# Mutants of a nanobody directed at thioredoxin

The target was thioredoxin from Cavenderia fasciculata.

Target sequence: MSYIEPKSAQEFDSAIESALKNDPYVVIYYTATWCGPCRAIAPVFTKSSQDNTNVKFFKVDIDLTQESPRVATISSVPKFEFYKSGSKVSEFAGASAANLNKSVADLQA

Starting nanobody (VHH), numbered sequentially along the chain: QVQLQESGGGLVQPGGSLRLSCAASGSDLSISVVGWYRQAPGKQREPVAISEDEDNIKYAEPVKGRFTISRDNAQNKVYLQMNSLKPEDTAVYYCWLGDYDTGRMSWGQGTQVTVSS

Predicted starting complex, target first:
Amino acid sequence: MSYIEPKSAQEFDSAIESALKNDPYVVIYYTATWCGPCRAIAPVFTKSSQDNTNVKFFKVDIDLTQESPRVATISSVPKFEFYKSGSKVSEFAGASAANLNKSVADLQA
Amino acid sequence: QVQLQESGGGLVQPGGSLRLSCAASGSDLSISVVGWYRQAPGKQREPVAISEDEDNIKYAEPVKGRFTISRDNAQNKVYLQMNSLKPEDTAVYYCWLGDYDTGRMSWGQGTQVTVSS
């Protein structure tokens, strides 16, 4: 498994705090089991996480992590956030494979 | 644009009942997850009742057996029947919707429920 899948808000908050301090490239994918477009983009996210081993990927189920302050700001899924050296450099919502692939490549450029 | 408007809140004595309503516009409830959340003063907002569809419903443990979520997809309304109310049920109650096809989520503005003698 090439991504971290937190099972609680506490697990997510701890893991993301550590990743943003220690990893140069972090991608957060917010998802929900009821979300149709999320099911469509999920294989693309998984392949991206396998192909880009220098990037730390999070798959975050918003229903399991509702208490996290980061999840409280999410109004649409799928949502992707891209962090470089601890700072968010881009984000987008929606099931765009093209945007996901471009954003992951741009993050490492 | 989805808009959710709650009604039916108010002051009630312990042991009493209230029925909350949520009118949805700009959305098709037949393709939506709907639910009720609540937020007590000084606490995080928490799920109360979530209806993924008419047959897949989950309740928070403190409300099981006392609260019932229902929906009327033709009228685009969601309901929460609250029986045997307790002081600890005092909170602002929010209607919530997640659209299966778009992934968009919407919140109502909330209705206050106060359970006090």

All structures and binding outcomes described here came from computation, not from experimental measurement.

## The CDR3 loop

For binding to the target, the nanobody mutation p.Tyr100Arg was predicted to be strongly beneficial. Tyr100, in CDR3, had rested against target Trp34 and formed a main-chain hydrogen bond with target Gly36. Arg100 did the same, its long aliphatic stem being able to lie along an indole ring. The unchanged contacts did not explain the gain. This mutant became the current lead.

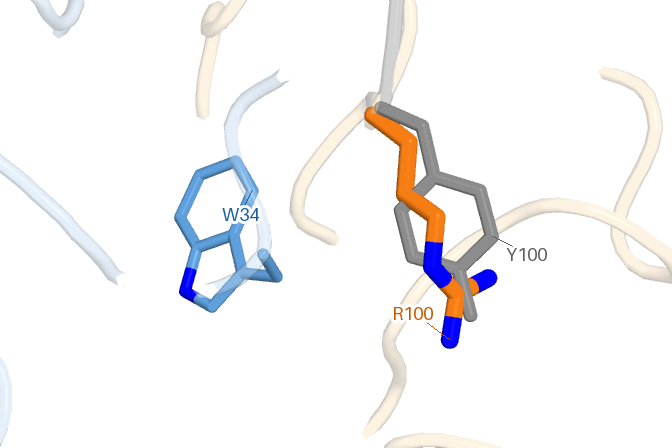
The p.Tyr100Arg site beside target Trp34, with the old side chain in gray, the new one in orange and target residues in blue. These views use one predicted model apiece and draw its polar contacts as dashes; the discussion ignores those that don't recur across predictions.

Due to p.Gly103Ala, the modelled interaction was severely undermined. Gly103, also in CDR3, had been hydrogen-bonded backbone to backbone with target Val77, whereas the alanine mutant could not be placed reliably on the target. Glycine reaches backbone angles that are costly for other residues, and the loop may have relied on that freedom. Gly103 was retained.

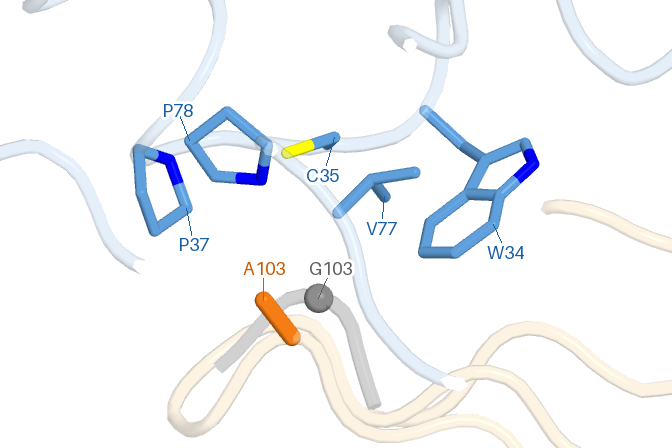
The p.Gly103Ala site with target Trp34, Cys35, Pro37, Val77 and Pro78.

The combination of p.Asp101Asn, p.Thr102Ile and p.Gly103Asp brought a steep decline in predicted affinity from the current lead. Binder Asp101 had only grazed target Pro37, and Thr102 had brushed Pro37, Ser76 and Val77. No dependable binding mode emerged for the mutant, which was discarded. Replacing Gly103 was a plausible cause, given the alanine result, but the three mutations were not separated.

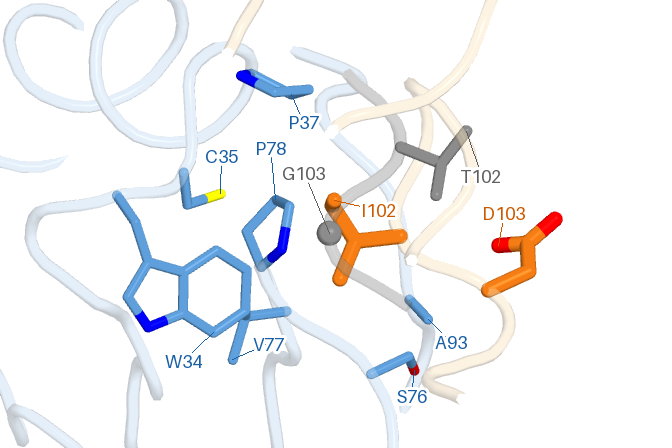
The p.Thr102Ile and p.Gly103Asp sites near target Pro37, Ser76 and Val77.

## CDR2 and CDR3 side chains

The modelled effect of p.Lys58Arg on target binding was a probable wash. Lys58, in CDR2, had no persistent partner, and arginine made only marginal contact with target Asp63. Although their charges were complementary, no salt bridge appeared, and the lead kept its lysine.

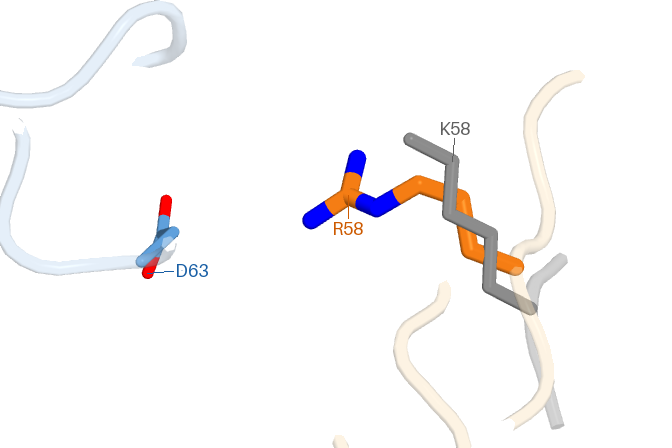
The p.Lys58Arg site and target Asp63.

Judged against the current lead, p.Gly103Pro conferred greatly diminished predicted binding. The model no longer settled on a convincing complex. Proline restricts the backbone and lacks an amide hydrogen, either of which could have disturbed the pairing that binder Gly103 made with target Val77. The mutation was rejected.

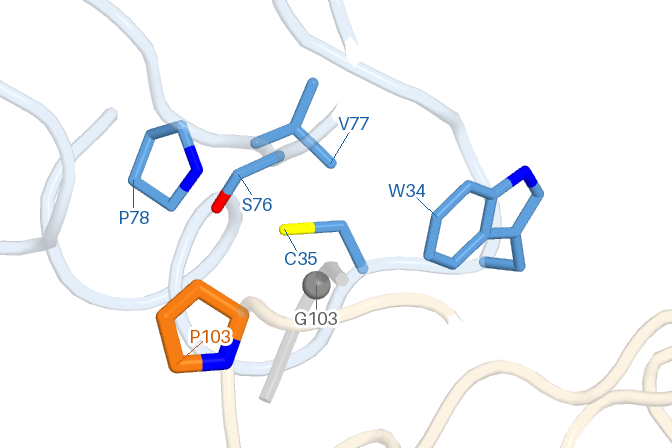
The p.Gly103Pro site with target Trp34, Cys35, Ser76, Val77 and Pro78.

For binding to the target, p.Val33Ile, p.Asp99Trp and p.Met105Leu together were computed to be highly detrimental. Ile33 in CDR1 met target Trp34 as valine had, while Trp99 in CDR3 skimmed it as lightly as aspartate had. Met105, in CDR3, had lain against target Trp34, Ile62, Ile74, Ser75 and Ser76. Leucine kept the main-chain bond to Ser75 but lost Trp34 and Ile74. That thinner hydrophobic contact may have contributed, although no mutation was isolated, and none was kept.

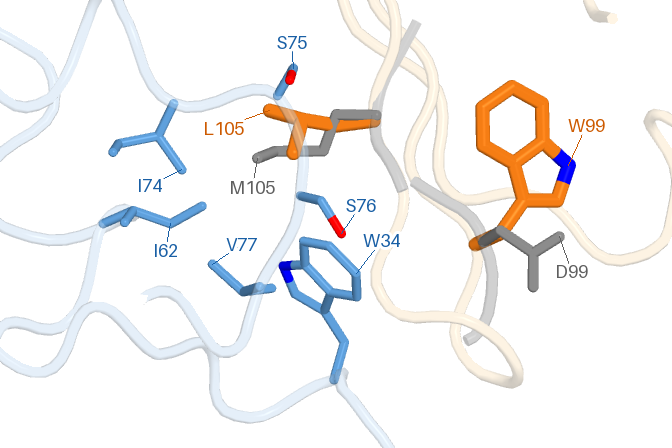
The p.Met105Leu and p.Asp99Trp sites with target Trp34, Ile62 and Ile74 through Val77.

Due to p.Gly98Arg, the predicted interaction was badly weakened. Gly98, in CDR3, had made slight contact with target Trp34, and with arginine the position of the nanobody became uncertain. A charged guanidinium group may have been poorly suited to the largely nonpolar surface around Trp34 and Val77. The lead was unchanged.

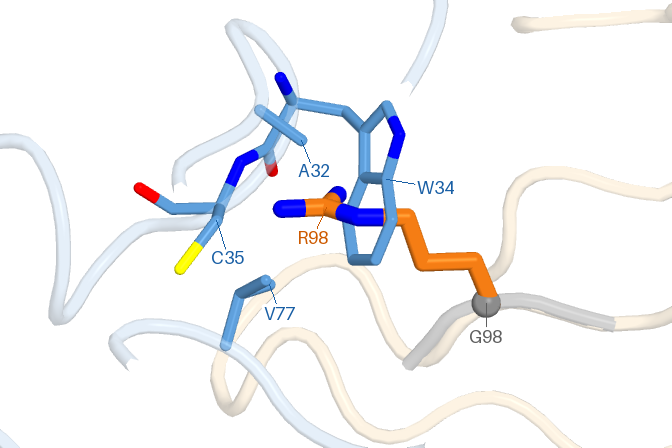
The p.Gly98Arg mutant overlaid on the earlier design's pose, with target Ala32, Trp34, Cys35 and Val77.

With p.Arg104Lys, predicted affinity showed no real departure from the current lead. Both side chains at this CDR3 position were long and cationic, and both lay at the fringe of target Ser75 and Ser76. The exchange apparently altered little that the target encountered, and Arg104 stayed.

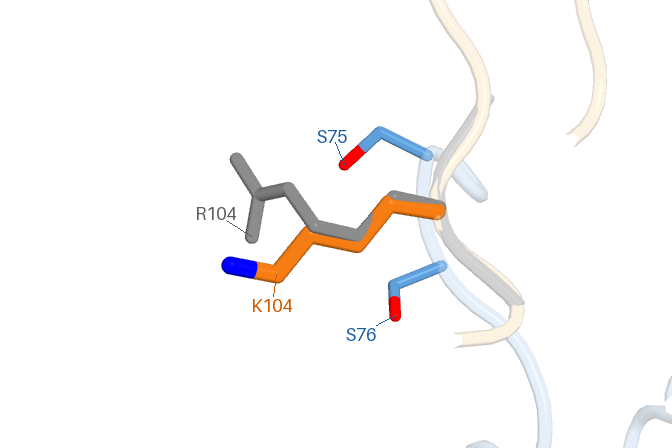
The p.Arg104Lys site beside target Ser75 and Ser76.

## CDR1 and CDR3 around target Trp34

The modelled effect of p.Ile31Arg, p.Gly98Tyr and p.Met105Ile in combination was a probable improvement. Position 31, in CDR1, had no lasting target contact before or after. Where Gly98 had hardly reached target Trp34, Tyr98 nestled against Trp34, Cys35, Pro37 and Val77 and hydrogen-bonded to the Val77 backbone. Ile105 kept Trp34, Ser75 and the main-chain bond to Ser75, while giving up methionine's other contacts.

The nanobody also shifted. Its framework Tyr37 gained hydrogen bonds to target Trp34 and Asp63, while binder Val33 and Arg100 eased away from Trp34, and binder Pro47 from target Gln66. An aromatic ring covering a nonpolar patch offered an attractive explanation, but credit could not be assigned to a single mutation. All three passed into the new lead.

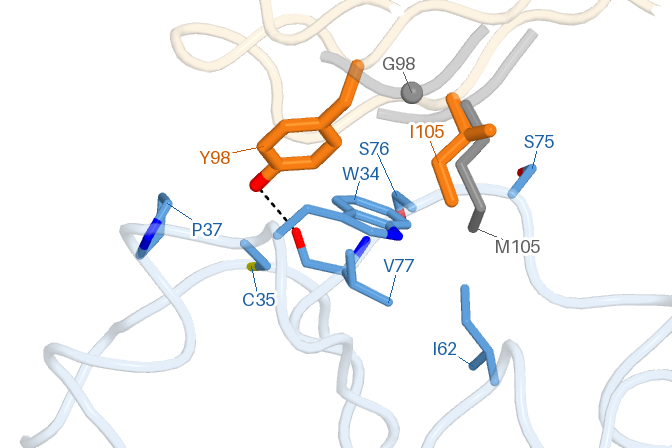
The p.Met105Ile and p.Gly98Tyr sites with target Trp34, Cys35, Pro37, Ile62 and Ser75 through Val77.

Judged against the current lead, p.Val33Ala conferred improved binding in the model. After the shift, binder Val33 had been only at the edge of target Trp34, and alanine made no consistent contact at all. The smaller residue may have let its neighbors settle around the indole, though the contacts did not establish this. The mutant became the current lead.

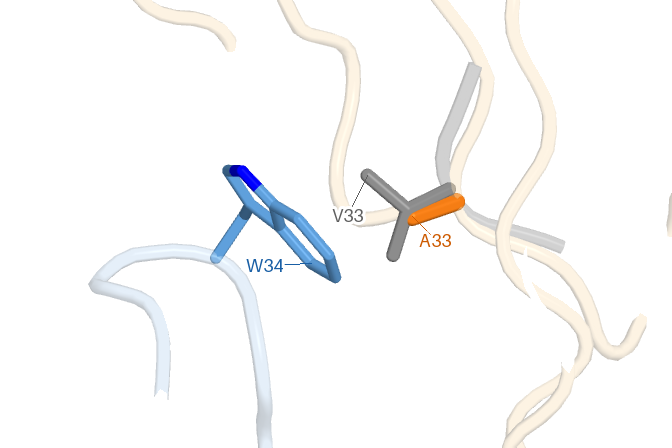
The p.Val33Ala site and target Trp34.

For binding to the target, p.Tyr98Phe was predicted to be about neutral. Binder Phe98 preserved the ring's contacts with target Trp34, Cys35, Pro37 and Val77 but, lacking a hydroxyl, lost the hydrogen bond to the Val77 backbone. This suggested that the ring mattered more than the bond. Tyr98 remained in the lead.

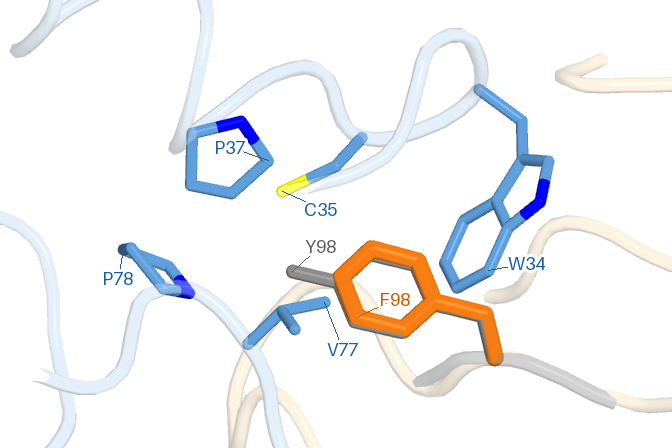
The p.Tyr98Phe site with target Trp34, Cys35, Pro37, Val77 and Pro78.

## The CDR2 face and CDR3 residues 98 to 105

Due to p.Glu52Ser, p.Arg104Leu and p.Ile105Ser, the computed interaction was sharply impaired. In the lead, CDR2 Glu52 lay against target Trp34 and formed a salt bridge with target Arg39. Binder Ile105 contacted target Trp34, Ser75 and Ser76, while Arg104 was peripheral. The mutant had no trustworthy docked arrangement and was dropped. The serines removed both a charge partner and hydrophobic bulk, and either loss could have mattered.

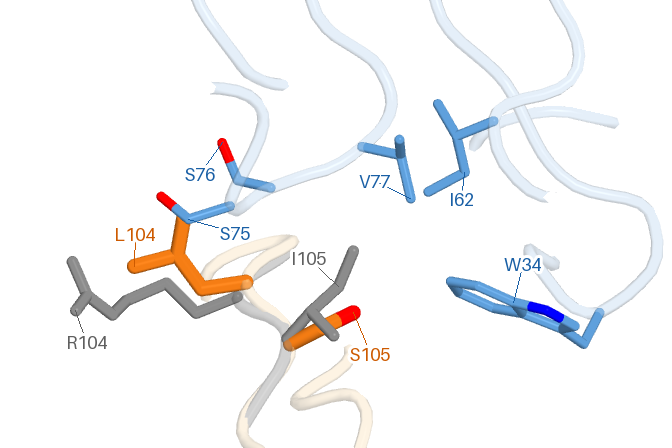
The p.Ile105Ser and p.Arg104Leu sites, with the mutant overlaid on the earlier design's pose, near target Trp34, Ile62 and Ser75 through Val77.

The combination of p.Ile50Ala, p.Gly103His and p.Arg104His brought a decline in predicted affinity from the current lead. Ile50, in CDR2, had pressed against target Trp34, which alanine scarcely reached. His103 kept the main-chain bond to target Val77 and added contacts with Pro37 and Gly94, so a side chain could be accommodated here, at least in this background. His104 remained marginal to Ser75 and Ser76.

Elsewhere, binder Ala33 met Trp34, and binder Tyr37 and Pro47 met target Gln66 and Asp63, respectively. However, hydrogen bonds from Tyr37 to Trp34 and from the binder Arg45 backbone to Gln66 disappeared. A looser grip on Trp34 may have outweighed the additions. None of the mutations was adopted.

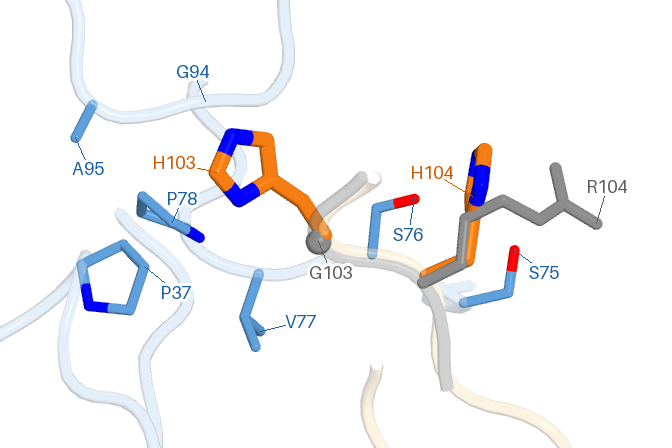
The p.Gly103His and p.Arg104His sites near target Pro37, Ser75 through Val77 and Gly94.

The modelled effect of p.Ile50Ser, p.Glu52Pro and p.Tyr98Leu was a probable large impairment. Binder Ser50 and Pro52 no longer engaged the target, which removed their predecessors' contacts with Trp34 and the salt bridge to Arg39. Leu98 retained only target Pro37, and the nanobody bound in a different orientation. Stripping several partners from Trp34 at once probably destabilized the earlier arrangement. The lead stood.

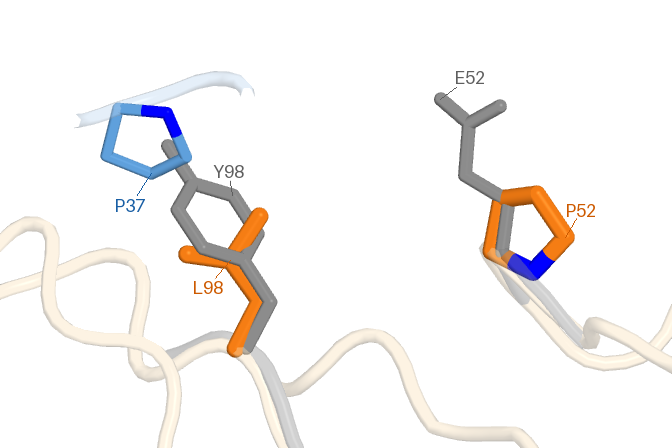
The p.Tyr98Leu and p.Glu52Pro sites with target Pro37, the old binder being overlaid on the new pose.

Judged against the current lead, p.Ile105Tyr conferred much poorer predicted binding. Binder Ile105 had spanned target Trp34, Ser75 and Ser76. Tyr105 instead met Trp34, Cys35 and Pro37 in another binding mode, and its main chain paired with Val77 in place of Ser75. The ring thus occupied much of the patch previously covered by Tyr98, perhaps because it fitted the isoleucine site poorly. Ile105 was retained.

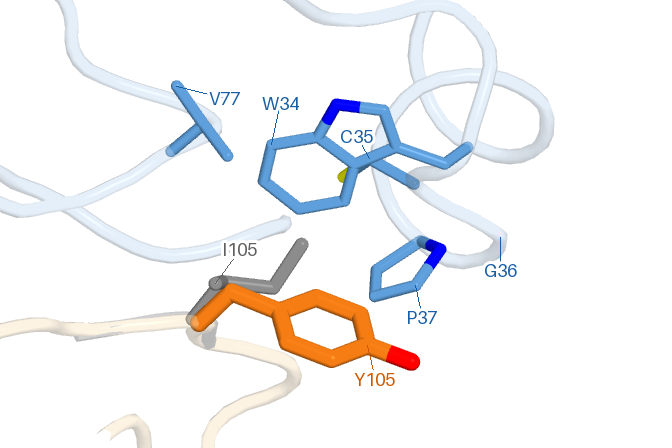
The p.Ile105Tyr site with target Trp34 through Pro37 and Val77, the old binder being overlaid on the new pose.

For binding to the target, p.Ile50Met, p.Arg104Asn and p.Ile105His together were predicted to be strongly detrimental. Binder Met50 still contacted target Trp34, and Asn104 stayed peripheral. His105 kept isoleucine's contacts and added hydrogen bonds to the backbone of target Ile74 and Ser75. The binder Gly103 backbone also gained a bond to target Ser76, but binder Glu52 left Trp34. That loss, or the cost of burying a polar imidazole, may have been responsible, though the contacts did not account well for so large a drop. The mutant was set aside.

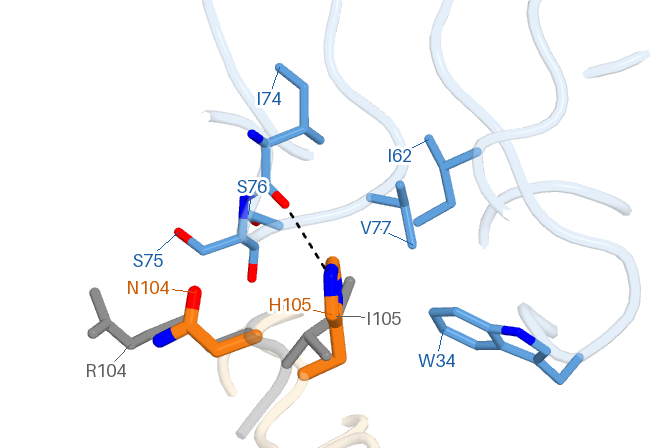
The p.Ile105His and p.Arg104Asn sites with target Trp34, Ile62 and Ile74 through Val77.

## The complex and the target's preferences

The best design carried p.Ile31Arg, p.Val33Ala, p.Gly98Tyr, p.Tyr100Arg and p.Met105Ile. Its interface was modelled with confidence, and its predicted binding far exceeded that of the starting nanobody.

Final sequence: QVQLQESGGGLVQPGGSLRLSCAASGSDLSRSAVGWYRQAPGKQREPVAISEDEDNIKYAEPVKGRFTISRDNAQNKVYLQMNSLKPEDTAVYYCWLYDRDTGRISWGQGTQVTVSS

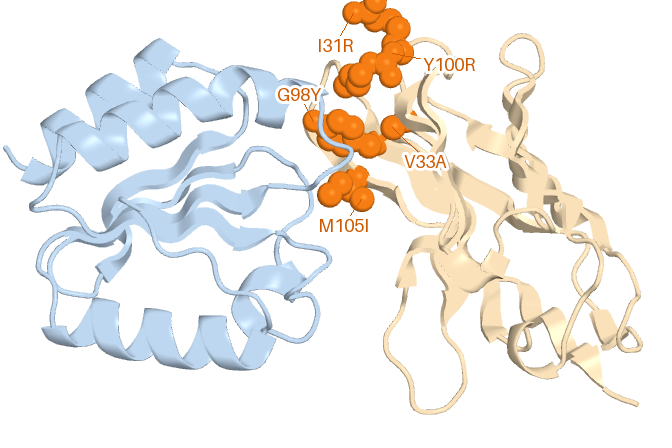
The whole final complex, with the target in pale blue, the binder in pale orange and side chains that differ from the start as orange spheres.

The predictions favored enclosing target Trp34 with binder Ile50, Glu52, Trp96, Tyr98 and Ile105, with the acidic Glu52 also pairing with target Arg39. Position 98 suited an aromatic ring, either tyrosine or phenylalanine. Main-chain bonds from binder Gly103 to target Val77 and from Ile105 to target Ser75 held CDR3 along the neighboring target loop. Framework Tyr37, Gln44 and Arg45, which were never varied, engaged the stretch around target Asp63, Gln66 and Glu67. Arginine at 100 and alanine at 33 were preferred for reasons the contacts left unclear, and either basic residue served at 58 and 104.

The predictions argued against replacing Gly103, introducing arginine at 98 or placing tyrosine at 105. Less certainly, since those mutations came in groups, they disfavored shrinking Ile50, losing Glu52, and putting leucine or a polar residue at 105. They favored a close, largely nonpolar fit around target Trp34 over extra hydrogen bonds.